Side-chain replacements in a minibinder against a Haladaptatus DUF7344 domain-containing protein

Target sequence: MFGRLFGRQPVSSPIHLSRDELFNLCRVERRRHAITIMADVEDVIPMRTLVDEVTSREFGPDWTTNQRTTVYTTFYQQHVSILDDADVLSAPDGPSGSLYPEANAEPLAELLSFIETISD

Starting binder sequence: MYEKIKQELEPIFFKLHQILLDLENLLKKNGISEDDPLFKEAMKAVEEAIEAVDKALDKVEEKIEEEKAQ

Here is the predicted structure of the unmutated complex.
């Protein structure tokens, strides 16, 4: 426990979200996966590639088309827009196009990593 | 040209995913088991269409990347 107190670096930048917004953003496992993936994107990732990676994390590497469909539809309809609004990514060509990492991706990923170290 | 094809295919790809979910719900609502050949055959047909359009999108994206690399 003590090693985490003095070895902890502050988040790279302030997260400009209210507590309720932060909680709502991070309560969904698929969004948490997307945040951690986007934090590692240098420049751009296609939405279909993001979805494939999230699907693999949720269902394993041998995922089925039906499993991917459940992930894809939620990202197309909801999660891309929610993540864009939270400055995790931007989708200038629409929810199914190219996705660009934004300012909140890295600090949110750091927060999620810390939460995982102190939870089951 | 390929950018426009991508932009027009992406909503179609989404609609195919919606069709798959609607088909699954319809079959289950009507008591058709996942083990029933009707369930399997109907779902497989839509899944194959999704996979084909997925491959088409991959190829369109490759063409776009080739154009950007020039």

All structures and outcomes below were computed by structure prediction, and none was tested experimentally.

(1) The starting binder, the first working design, received two replacements: L20E in helix 1 and D54G in helix 2. L20 had packed against target T69, while D54 had formed salt bridges with target R48 and R68 and a backbone hydrogen bond with R48. The result was a large predicted loss. The complex could not be modelled reliably, and the candidate was dropped. Placing a charge at a packing position or removing a partner of the arginines could each have been responsible.

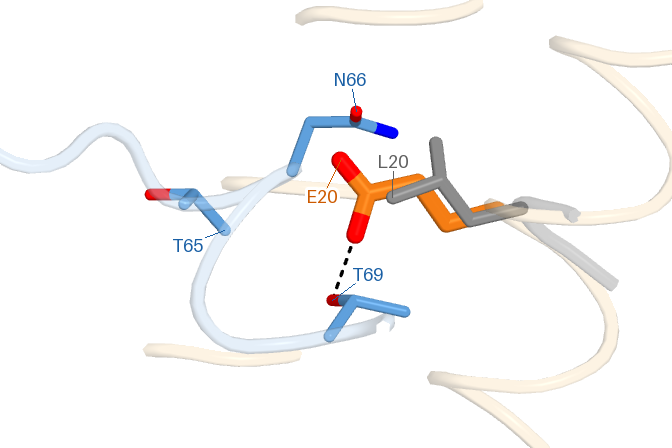
L20E near target T65, N66 and T69, with the old side chain in gray, the new one in orange and target residues in blue. In every panel, a dashed line is a polar contact in that particular model; only those that persist from model to model count as bonds in the text.

(2) E61K reversed the charge of a helix 2 residue that had formed a salt bridge with target R48. This candidate scored far below the working design and yielded no dependable binding mode. Lysine probably turned an attraction to the arginine into a repulsion, and E61 was retained.

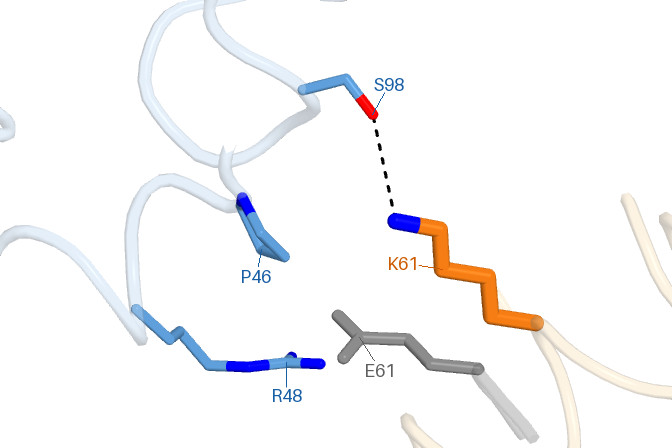
E61K with target P46, R48 and S98.

(3) I50Q put a polar amide in place of the helix 2 isoleucine that had packed against target T65. It was predicted to impair binding severely and was discarded. Q50 only grazed target T69, and the binder shifted. Its F13 left target R48 and R68, its K6 reached target S96, and its E10 stopped packing on S96 while gaining a hydrogen bond to target Y72. The branched, nonpolar isoleucine may have helped seat the binder against T65.

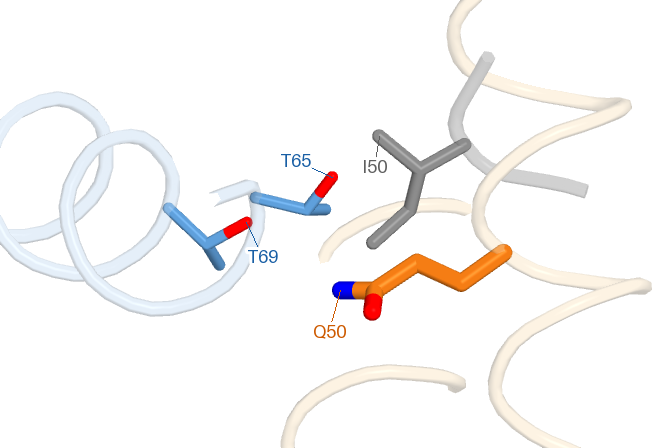
I50Q with target T65 and T69.

(4) E10D shortened the helix 1 acid that had packed against and hydrogen-bonded to S96, in a target loop. The replacement brought a predicted gain and entered the working design. D10 kept both interactions. Elsewhere, binder K6 gained a hydrogen bond to the S96 backbone and binder L57 a backbone hydrogen bond with target R48, while binder H17 lost its hydrogen bond to target T69. The shorter side chain may have let helix 1 settle more closely against the loop.

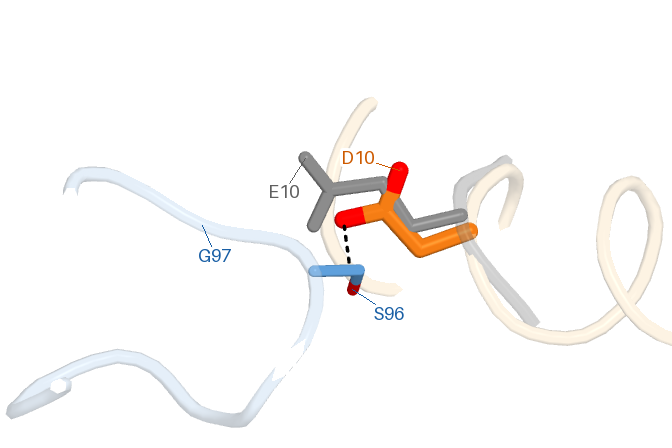
E10D with target S96 and G97.

(5) L20G removed the helix 1 side chain that now lay against target N66 and T69. The candidate was a poorer predicted binder and was not kept. G20 made no consistent contact with the target. Binder E47 engaged N66, but the hydrogen bonds from binder E24 to N66 and from L57 to target R48 disappeared, as did the packing of F13 on target R68. Glycine probably left a gap, and it also tends to destabilize helices.

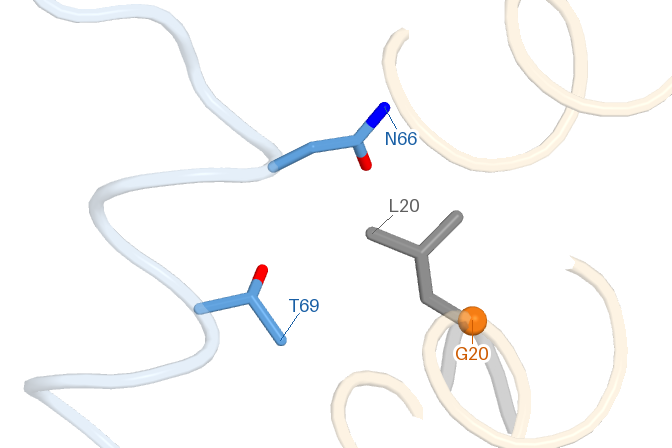
L20G with target N66 and T69.

(6) H17Y enlarged the ring of a helix 1 residue that had packed against target T69, Y72 and T73. The predicted effect was strongly deleterious, so H17 stayed. No reliable placement of the binder emerged. Tyrosine may have been too bulky for a position so close to the target helix, although there were no new contacts with which to check this.

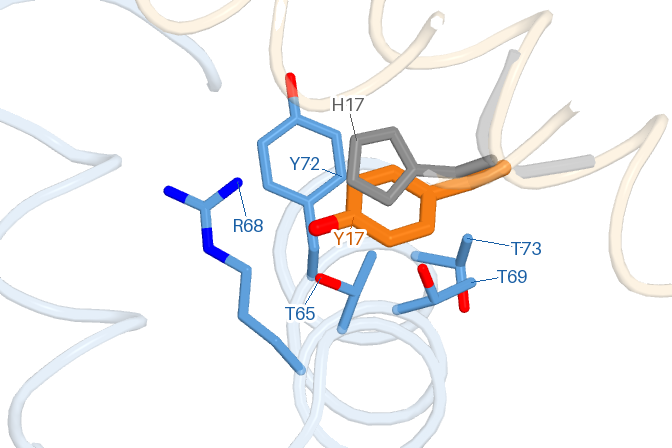
H17Y, laid onto the earlier design's pose, with target T65, R68, T69, Y72 and T73.

(7) Q18M and L21V were introduced together in helix 1. Q18 had only brushed target Q77, whereas L21 had packed against target T69 and T73. The pair was predicted to improve binding, and both were carried forward. M18 now packed on T73, while the smaller V21 kept only a marginal contact with T69. Binder H17 regained its hydrogen bond to T69, and F13 lost its packing on target R68. The flexible, nonpolar methionine may have taken over the covering of T73 from leucine, but neither replacement was examined alone.

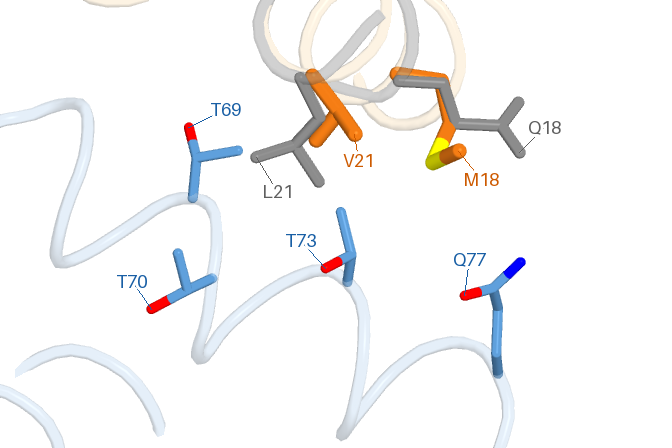
L21V and Q18M with target T69, T70, T73 and Q77.

(8) D58N removed the charge from a helix 2 residue that had formed a salt bridge with target R48. It was predicted to be neutral, and the working design kept D58. The similarly shaped N58 still reached R48, through a hydrogen bond. That apparently sufficed, perhaps because binder D54 and E61 continued to supply negative charge around the arginine.

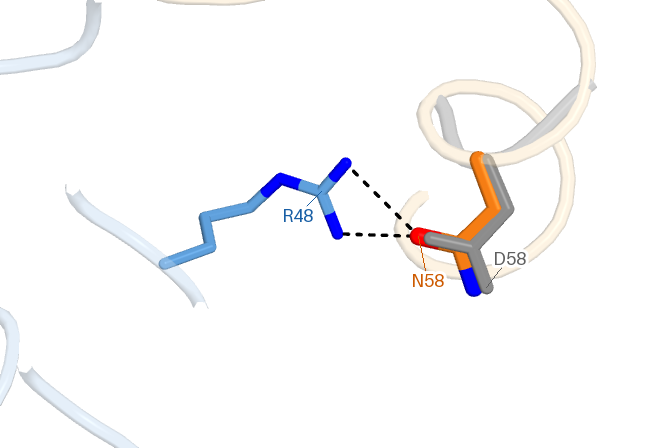
D58N with target R48.

(9) I50Q was applied again, now alongside D10, M18 and V21, with I50 still resting on target T65. A large predicted loss followed, and the isoleucine was retained. This time no credible binding mode was obtained. The agreement between the two backgrounds suggested that glutamine was a poor substitute for nonpolar packing beside T65.

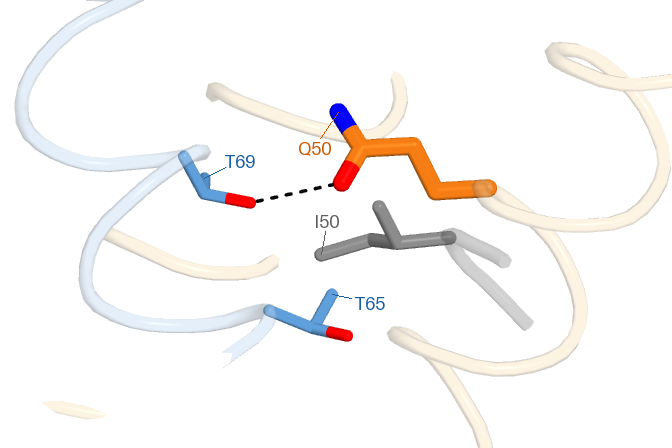
I50Q with target T65 and T69.

(10) Y2F removed a hydroxyl group near the start of helix 1, where tyrosine had made no lasting contact with the target. The candidate scored about level with the working design and was not adopted. F2 likewise stayed clear of the target, which probably explained why the change mattered so little.

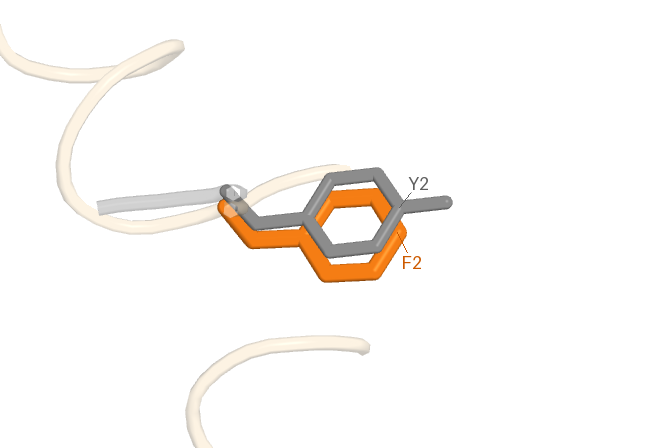
Y2F, with no target residue close enough to be drawn.

(11) L57Y placed an aromatic ring at a helix 2 position where leucine had packed against target R48. The replacement was predicted to impair binding, and L57 remained. Y57 still packed on R48, but binder D54 lost its backbone hydrogen bond with that residue. Although aromatic rings often stack well on arginine, the extra bulk here may have disturbed the fit between R48 and its other partners.

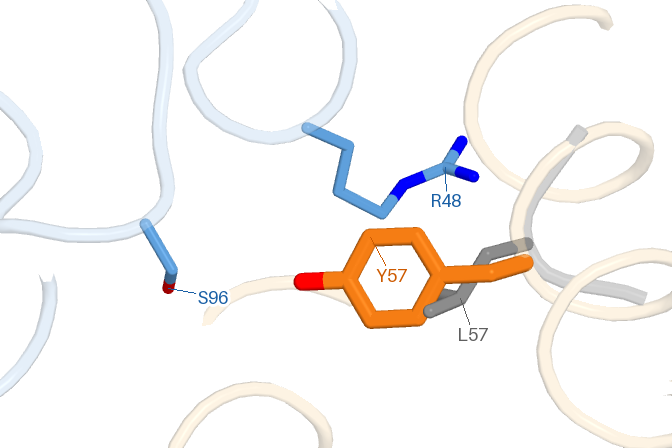
L57Y with target R48 and S96.

(12) F13L exchanged a helix 1 ring, which had packed against target R48 and Y72, for a smaller aliphatic side chain. This candidate scored below the working design and was set aside. L13 touched the same residues, and binder H17 gained a hydrogen bond to target R68. However, binder K6 lost its hydrogen bond to the target S96 backbone, and F14 no longer packed on target T73. The flat phenylalanine ring probably fitted the arginine and tyrosine better and helped position helix 1.

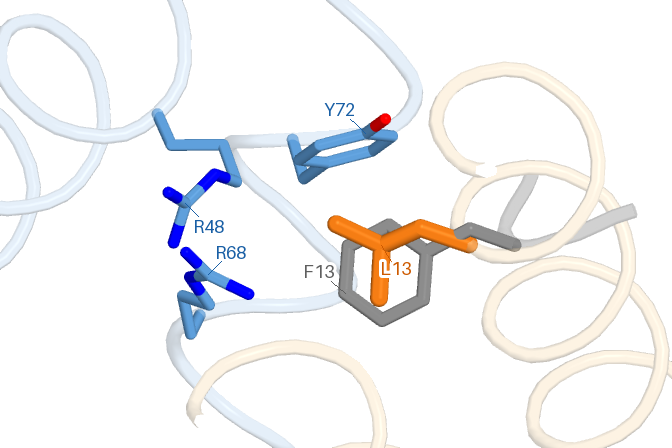
F13L with target R48, R68 and Y72.

(13) E47D and E61A were combined in helix 2, where E47 had packed against target T65 and E61 had paired with target R48. The candidate was a much poorer predicted binder, and neither replacement was kept. D47 still packed on T65, but A61 had no steady contact with the target. Binder L20 exchanged its contact with target N66 for one with T65, and E51 lost its hydrogen bond to T65. The missing salt bridge was a plausible cause, given the result for E61K, though E47D could also have contributed.

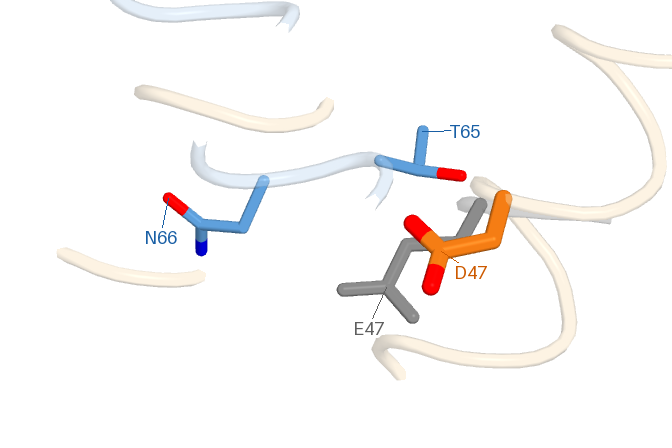
E47D with target T65 and N66.

(14) E61N, made alone, substituted a shorter, neutral amide for the glutamate that had paired with target R48. It was predicted to be strongly deleterious and was rejected. N61 scarcely reached R48, and binder K6 lost its hydrogen bond to the target S96 backbone. Every candidate lacking E61 had shown a large predicted loss, suggesting that this position, unlike position 58, needed a negative charge and perhaps the reach of glutamate.

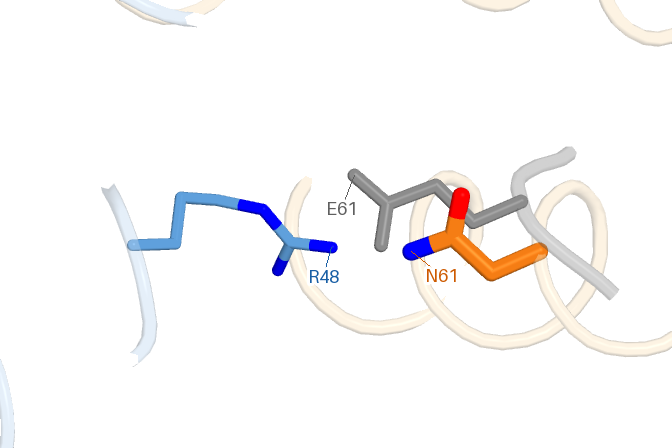
E61N with target R48.

(15) F14L reduced the helix 1 side chain that had spanned target Y72, T73, Y76 and Q77. The outcome was a predicted loss, so F14 was retained. L14 kept contact with the tyrosines but not with T73 or Q77, while binder F13 regained its packing on target R68. Leucine was probably too small to cover this broad, partly aromatic patch.

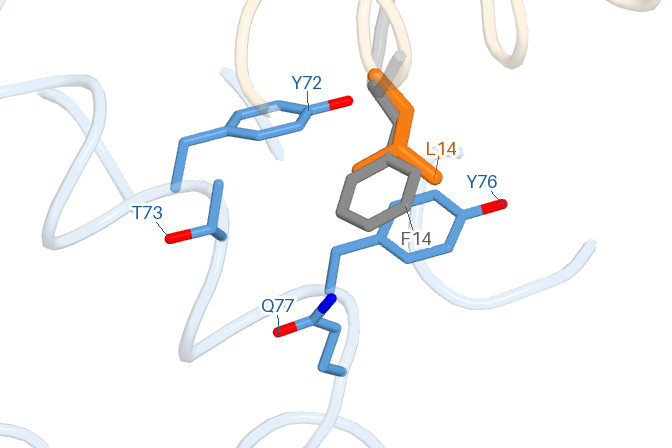
F14L with target Y72, T73, Y76 and Q77.

(16) H17N put a smaller amide in place of the helix 1 histidine, which had hydrogen-bonded to target T69 and packed against T69 and Y72. The replacement was predicted to be beneficial and joined the working design. N17 preserved these interactions, and binder E51 gained packing on target T65. The nearly unchanged contacts explained little, but comparison with H17Y suggested that a compact polar residue fitted this site best.

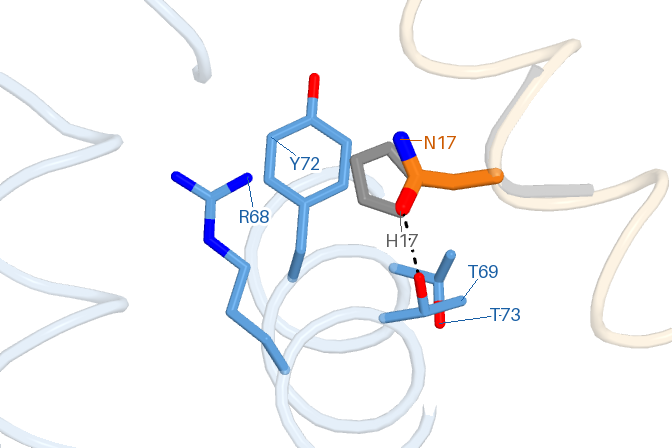
H17N with target R68, T69, Y72 and T73.

The best design overall carried E10D, H17N, Q18M and L21V. It scored far above the starting binder, and its interface was predicted with confidence.

Final binder sequence: MYEKIKQELDPIFFKLNMILVDLENLLKKNGISEDDPLFKEAMKAVEEAIEAVDKALDKVEEKIEEEKAQ

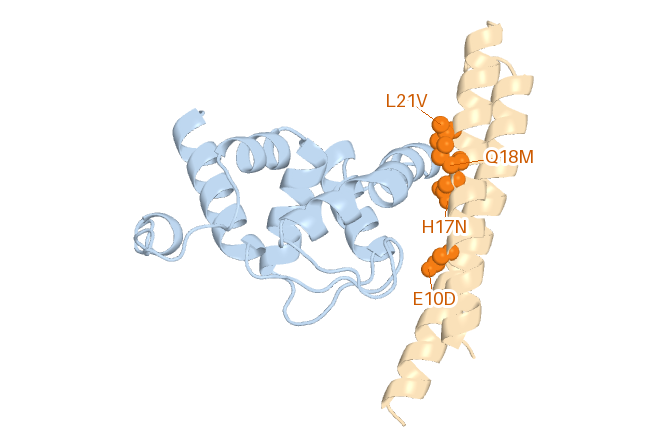
The final complex, with the target in pale blue, the binder in pale orange and the side chains that differ from the start as orange spheres.

Against this target, the predictions favored acidic residues on binder helix 2 around target R48. Glutamate at 61 had the clearest support, while position 58 tolerated a neutral amide. D54 bridged target R48 and R68, though it was never replaced alone. Nonpolar packing was favored from binder I50 on target T65, L57 on R48 and L20 on N66 and T69, with E24 and E51 adding hydrogen bonds to N66 and T65, respectively.

On helix 1, the predictions favored phenylalanine at 13, against target R48 and Y72, and at 14, across target Y72, T73, Y76 and Q77. Short polar side chains were preferred at 10 (aspartate, to target S96) and 17 (asparagine, to target T69), and M18 on target T73 was favored in combination with V21. The changes predicted to be worth avoiding were loss or reversal of the charge at 61, glutamine at 50, glycine at 20, leucine in place of either interface phenylalanine, and the bulk of tyrosine at 17 or 57.